The binder covered a long, mostly helical surface of the type 3 secretion system needle filament protein from Yersinia enterocolitica. Aliphatic and aromatic side chains ran along this surface among polar and charged ones, and the 66-residue minibinder laid two helices against them.

Target sequence: MSNFSGFTKGNDIADLDAVAQTLKKPADDANKAVNDSIAALKDTPDNPALLADLQHSINKWSVIYNISSTIVRSMKDLMQGILQKFP

Starting binder sequence: SLESAIRVVIEILEDQVKQRKKAVKRLEEIIRSGEVSDSRVEQIEGLIEKNEGLIEELEALLEELN

Folding the sequences together gives this model.
């Protein structure tokens, strides 16, 4: 598996936009997994395997949240740094 | 563009708030059904608390972005 390293992502705003777009599908998939796990749990509420599946789905979602929040905080910090230089 | 990238992530985060609130509501309904043991209630309440903590973090982040 080769890494594409011909360009640096930190130097291209279009790369940031592409990164943001690639978060949508994993977030939608993680949401679907949680929803499906809850639906299955509703049918058999005391099933420990379904509870474990639900916990795994929520943990997976938490990873997507952490990545998304890190990205948007970095973008916000950059935008705020620009704004503070022009009072 | 940077503004476009921020907007895409904001939309994802807004959907996450909706989904986490929906999940909490559905989990509370399962507890209220009365068909789960006390041990399972405690486990489901732990998952609700995790989702509520994430909702609070998400809403705080979204407010910072406005």
């Amino acid at each position: 598996m080769s890494n594409f390293s011909g360009f640096t992502k930190g130097n291209d705003i279009a790369d940031l936009d592409a990164v943001a777009q690639t978060l949508k599908k994993p977030a939608d998939d993680a949401n679907k997994a949680v929803n499906d796990s809850i639906a299955a749990l509703k049918d058999t509420p005391d099933n420990p395997a379904l509870l474990a599946d639900l916990q795994h789905s929520i943990n997976k979602w938490s990873v997507i949240y952490n990545i998304s929040s890190t990205i948007v905080r970095s973008m916000k910090d950059l935008m705020q740094g620009i704004l503070q230089k022009f009072p | 563009s940077l503004e476009s990238a921020i907007r895409v992530v904001i939309e994802i985060l807004e959907d996450q708030v909706k989904q986490r609130k929906k999940a909490v509501k559905r989990l509370e309904e399962i507890i209220r059904s009365g068909e789960v043991s006390d041990s399972r209630v405690e486990q489901i309440e732990g998952l609700i608390e995790k989702n509520e903590g994430l909702i609070e973090e998400l809403e705080a982040l979204l407010e910072e972005l406005n």

All structures were predicted, and every change in binding came from a computational model's assessment of those structures, not from measurement.

## Round 1: E63→A

The swap E63→A, in the binder's second helix, left predicted binding about the same. Neither glutamate nor alanine made steady contact with the target, so this charge probably mattered little to the interface. The starting design was retained.

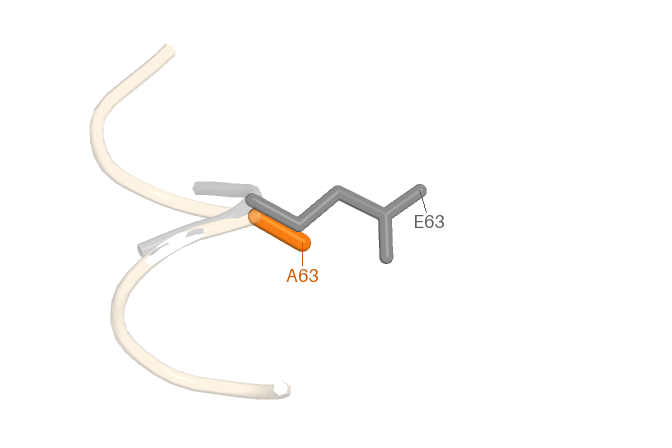
E63→A, with no target residue near enough to draw; close-ups show the old side chain in gray, the new in orange and target residues in blue. Dashes in these pictures mark polar contacts in a single prediction; some don't hold up in repeat predictions, and the text doesn't count them.

## Round 2: I12→R

In the first helix, I12→R was predicted to weaken binding and was discarded. Isoleucine had rested against target L23 and K24, whereas the arginine variant could not be placed reliably. A positive charge probably suited neither the nonpolar leucine nor the like-charged lysine.

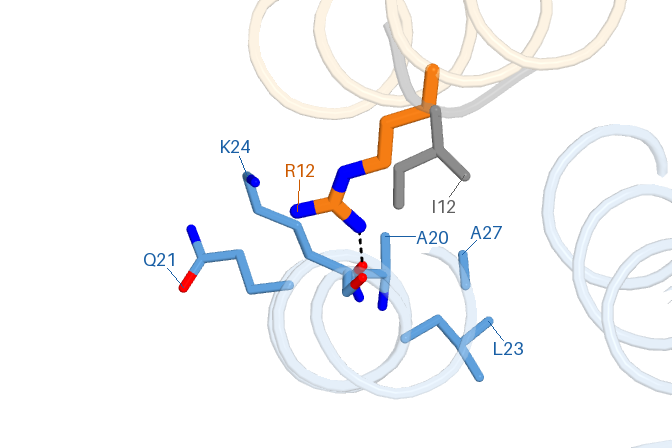
I12→R with target A20, Q21, L23, K24 and A27.

## Round 3: A5→N, Q16→S, Q19→L, K50→L

Together, A5→N, Q16→S, Q19→L and K50→L were inferior by the score and were dropped. Binder A5 had nestled against target L16, D17 and M75, and binder Q16 against target W61, while Q19 and K50 had hydrogen-bonded to target N35 and N59, respectively. Leucine side chains cannot form such bonds, but no dependable complex emerged, and no single swap could be blamed.

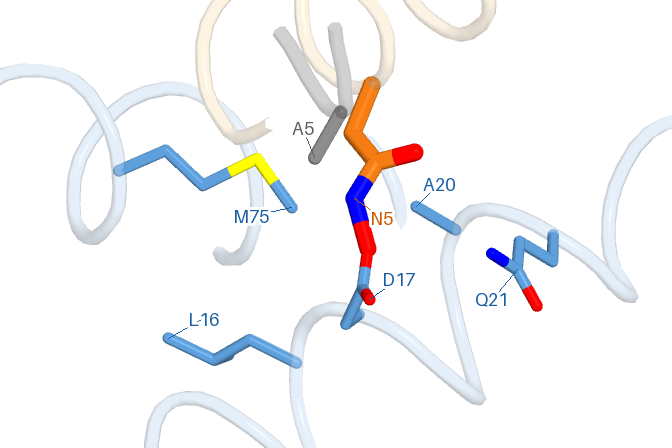
A5→N with target L16, D17, A20, Q21 and M75.

## Round 4: R26→W

Predicted binding was essentially unchanged by R26→W, which was not kept. This first-helix arginine had touched target I38 and hydrogen-bonded to the backbone of N35. Tryptophan lay across target N35, I38 and A39, its broader packing perhaps offsetting the lost bond.

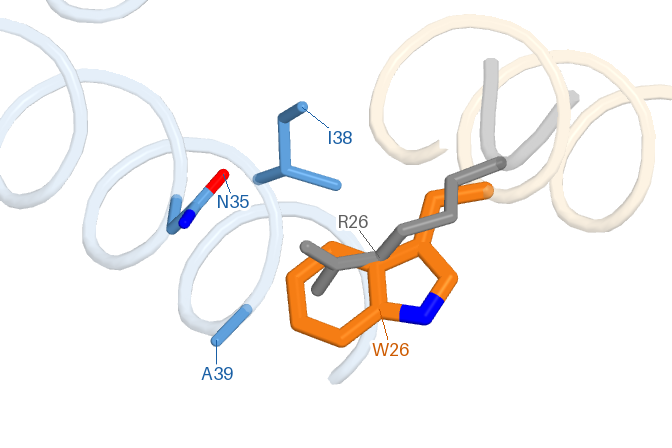
R26→W with target N35, I38 and A39.

## Round 5: V8→H

The first-helix swap V8→H scored about level with the starting design, which stayed in place. Valine had packed against target A20 and Q21; histidine left A20 but hydrogen-bonded to D17 and Q21. Binder L2 meanwhile lost contact with target M75, L78 and M79, possibly cancelling any benefit.

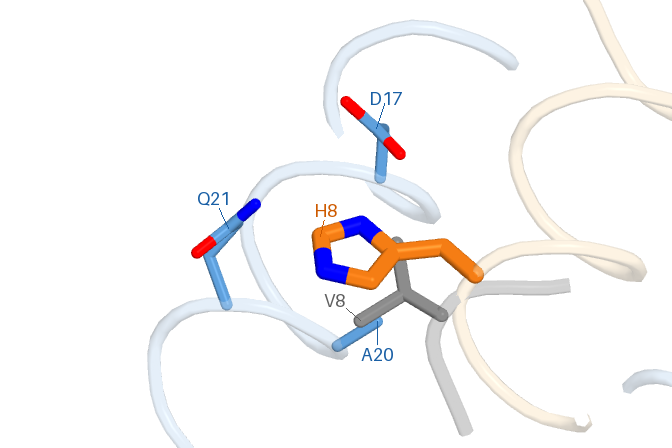
V8→H with target D17, A20 and Q21.

## Round 6: R26→N

With R26→N, predicted binding was neither stronger nor weaker, and the swap was set aside. Asparagine kept the contact with target I38 and exchanged the bond to the N35 backbone for one to K42, which also formed a salt bridge with binder E29. Position 26 appeared to tolerate quite different side chains.

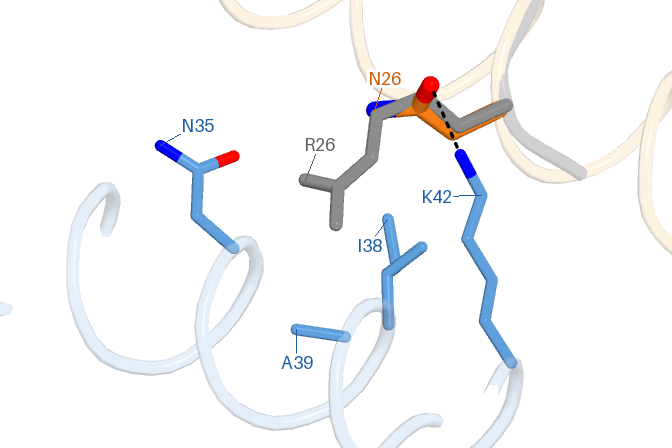
R26→N with target N35, I38, A39 and K42.

## Round 7: L13→V, Q19→A, L27→M, L58→F

The combination of L13→V, Q19→A, L27→M and L58→F made no appreciable difference to the score and was not adopted. Binder M27 reached beyond target I38 to L54 and I58, but binder A19 lacked the hydrogen bond to target N35. Position 13 remained peripheral, and position 58 stayed against target Y65. Gains and losses may have balanced.

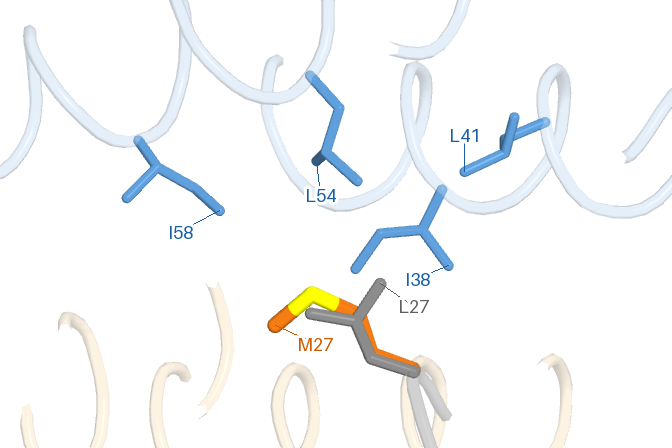
L27→M with target I38, L41, L54 and I58.

## Round 8: S4→Y

Near the binder's amino terminus, S4→Y had no clear effect on predicted binding. Serine had hydrogen-bonded to target D17, which tyrosine only grazed, suggesting that the bond was dispensable. The starting sequence remained the best design so far.

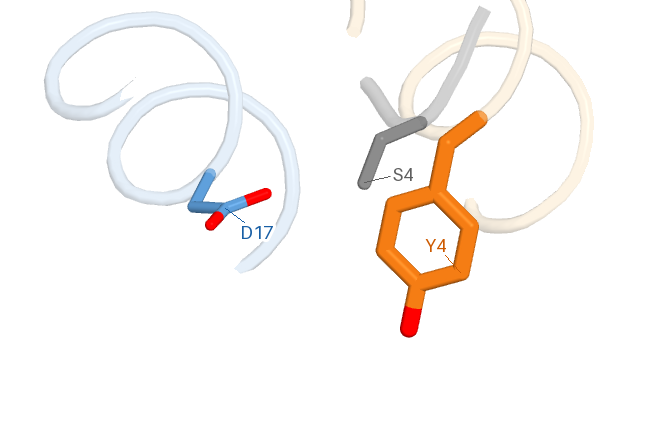
S4→Y with target D17.

## Round 9: R40→L

The swap R40→L, early in the second helix, was predicted to strengthen binding greatly. Arginine had lain against target D46, P48 and L51, and leucine kept these contacts while adding N47. A compact nonpolar side chain plausibly suited the proline and leucine better, especially as arginine had formed no salt bridge with D46. Farther away, binder I12 gained contact with target A27, and binder Q16 bonded to the backbone of target W61. This became the best design so far.

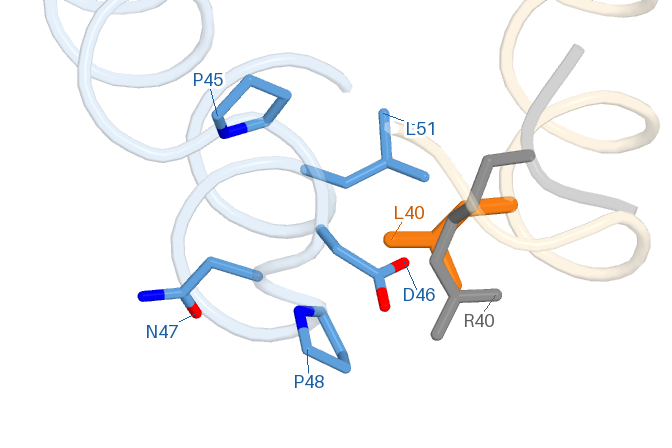
R40→L with target P45, D46, N47, P48 and L51.

## Round 10: R20→A

Added to the L40 design, R20→A gave weaker predicted binding and was rejected. The first-helix arginine had both packed against target W61 and hydrogen-bonded to its backbone. Alanine kept only the packing, so the loss of reach and polar contact may explain the decline.

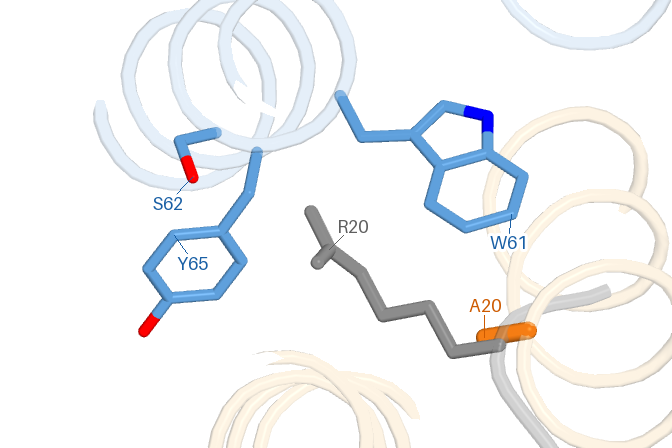
R20→A with target W61, S62 and Y65.

## Round 11: V8→E

Predicted binding was far weaker after V8→E, and valine was retained. It had rested on target A20, whereas glutamate hydrogen-bonded to target Q21 and sat close to the negatively charged D17, with the binder in a different pose. Charge repulsion may have contributed in this sequence context.

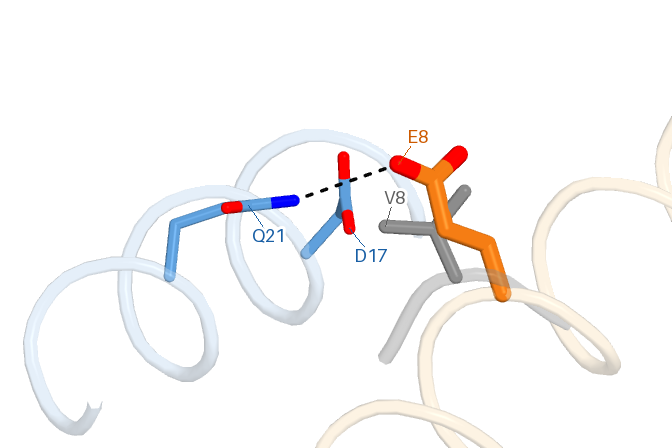
V8→E with target D17 and Q21, the old binder overlaid on the new pose.

## Round 12: S4→G, V8→E, L27→I, I44→T

A variant combining S4→G, V8→E, L27→I and I44→T was superior by the score, and all four swaps were carried forward. Binder I44 had touched target L51, but as the binder shifted, T44 met target W61 instead. Binder I27 packed against target I38, which leucine had only brushed, and G4 made no steady contact. The shift also brought binder L40 onto target L54, Q55 and I58, and binder I31 onto target L41 and L51.

Binder E8 still lay near target D17 but now packed against A20 and Q21. A swap that was harmful alone was thus accommodated in combination, although the gain could not be assigned to any one change.

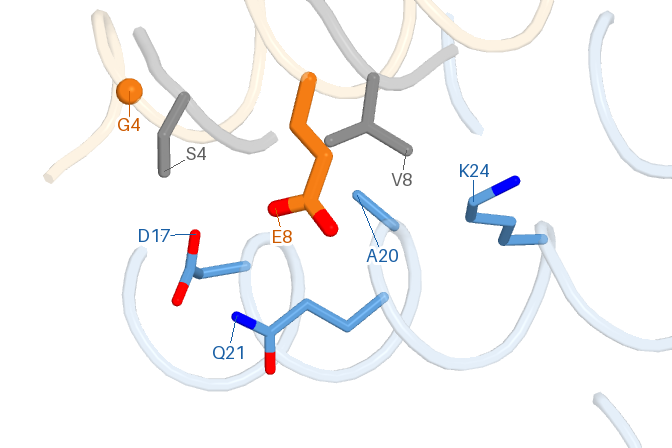
V8→E and S4→G with target D17, A20, Q21 and K24.

## Round 13: R20→H, L40→T, L54→W, L58→Y

The swaps R20→H, L40→T, L54→W and L58→Y were jointly predicted to weaken binding, and none was kept. The pose moved again. Histidine preserved the contact with target W61, but position 40 left target L54, Q55 and I58 for D46 and L51. Both new aromatic residues touched target Y65 and lost the leucines' contact with target V72. Added bulk or the loss of leucine at 40 might have disfavored the previous alignment.

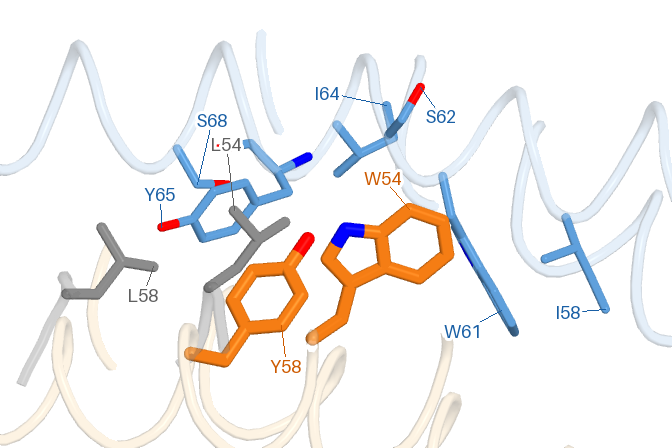
L54→W and L58→Y with target I58, W61, S62, I64, Y65 and S68, the old binder overlaid on the new pose.

## Round 14: R20→Q

Predicted binding was slightly stronger with R20→Q, which entered the best design so far. Glutamine packed against target W61 just as arginine had, so the contacts did not explain the small gain.

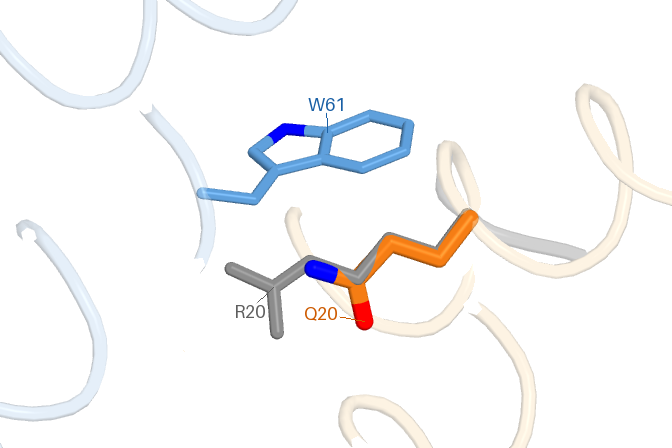
R20→Q with target W61.

## Round 15: L54→S

The second-helix swap L54→S left the score about where it was and was not carried forward. Leucine had contacted target Y65, S68, S69 and V72, whereas serine only skimmed Y65 and V72. Binder I27 gained a contact with target L54, but why the lost packing cost so little was unclear.

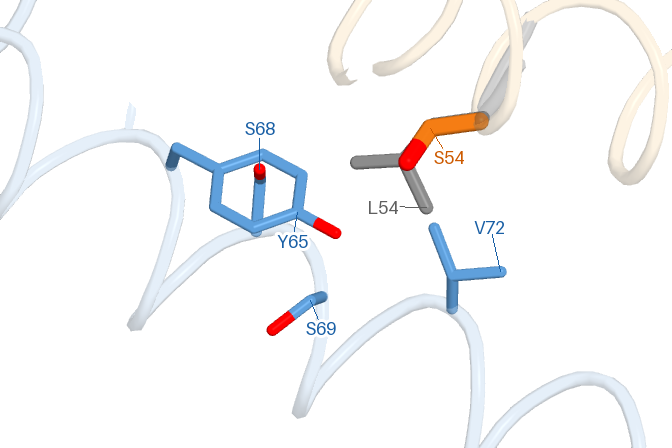
L54→S with target Y65, S68, S69 and V72.

## Round 16: I12→N, I30→L, K50→F, N51→L

The variant carrying I12→N, I30→L, K50→F and N51→L was far inferior by the score and was discarded. Binder I12 had packed against target L23 and K24, I30 against target L41, and K50 against target Y65, which binder N51 lightly touched. The new placement was too uncertain to interpret. A cost of polarity at position 12 would agree with round 2, but was not isolated here.

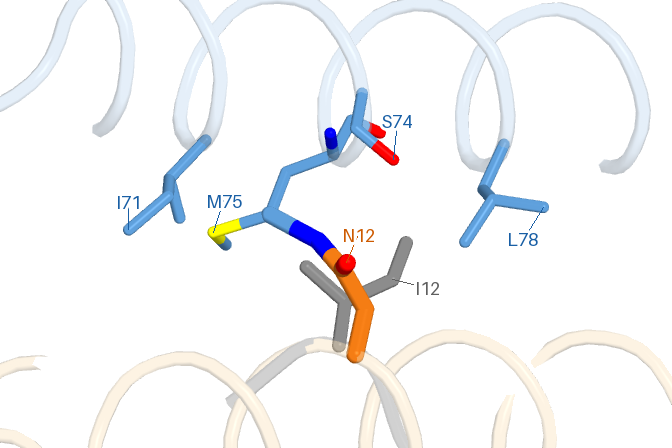
I12→N with target I71, S74, M75 and L78, the old binder overlaid on the new pose.

## Final design and target preferences

The overall best design came from round 14 and carried S4→G, V8→E, R20→Q, L27→I, R40→L and I44→T. Its interface was modelled with confidence, and its predicted binding was far stronger than that of the starting design.

Final binder sequence: SLEGAIREVIEILEDQVKQQKKAVKRIEEIIRSGEVSDSLVEQTEGLIEKNEGLIEELEALLEELN

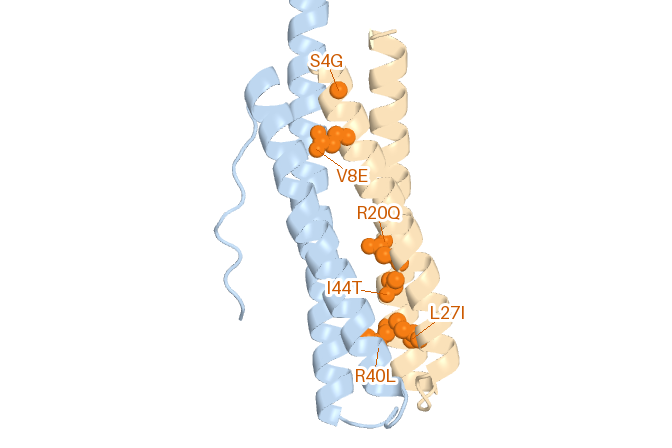
The final complex, with the target in pale blue, the binder in pale orange and side chains differing from the start as orange spheres.

The predictions favored a largely aliphatic binding face, with the clearest evidence for leucine at binder position 40, finally against target L54, Q55 and I58, and isoleucine at 12, against target L23 and K24. Binder I27, I30 and I31 covered the patch around target I38 and L41, while binder L2, I6, L61 and L65 covered target M75 and M79, though none of these was varied alone. At binder position 20, beside target W61, a longer polar side chain appeared preferable: arginine outscored alanine, and glutamine later edged out arginine. Binder positions 4, 26, 54 and 63 tolerated the single swaps tried, and extra bulk or hydrogen bonds did not reliably help.

The predictions argued against arginine at binder positions 12 and 40, alanine at 20, and glutamate at 8, near target D17, unless it came with G4, I27 and T44, the combination in which it was accommodated.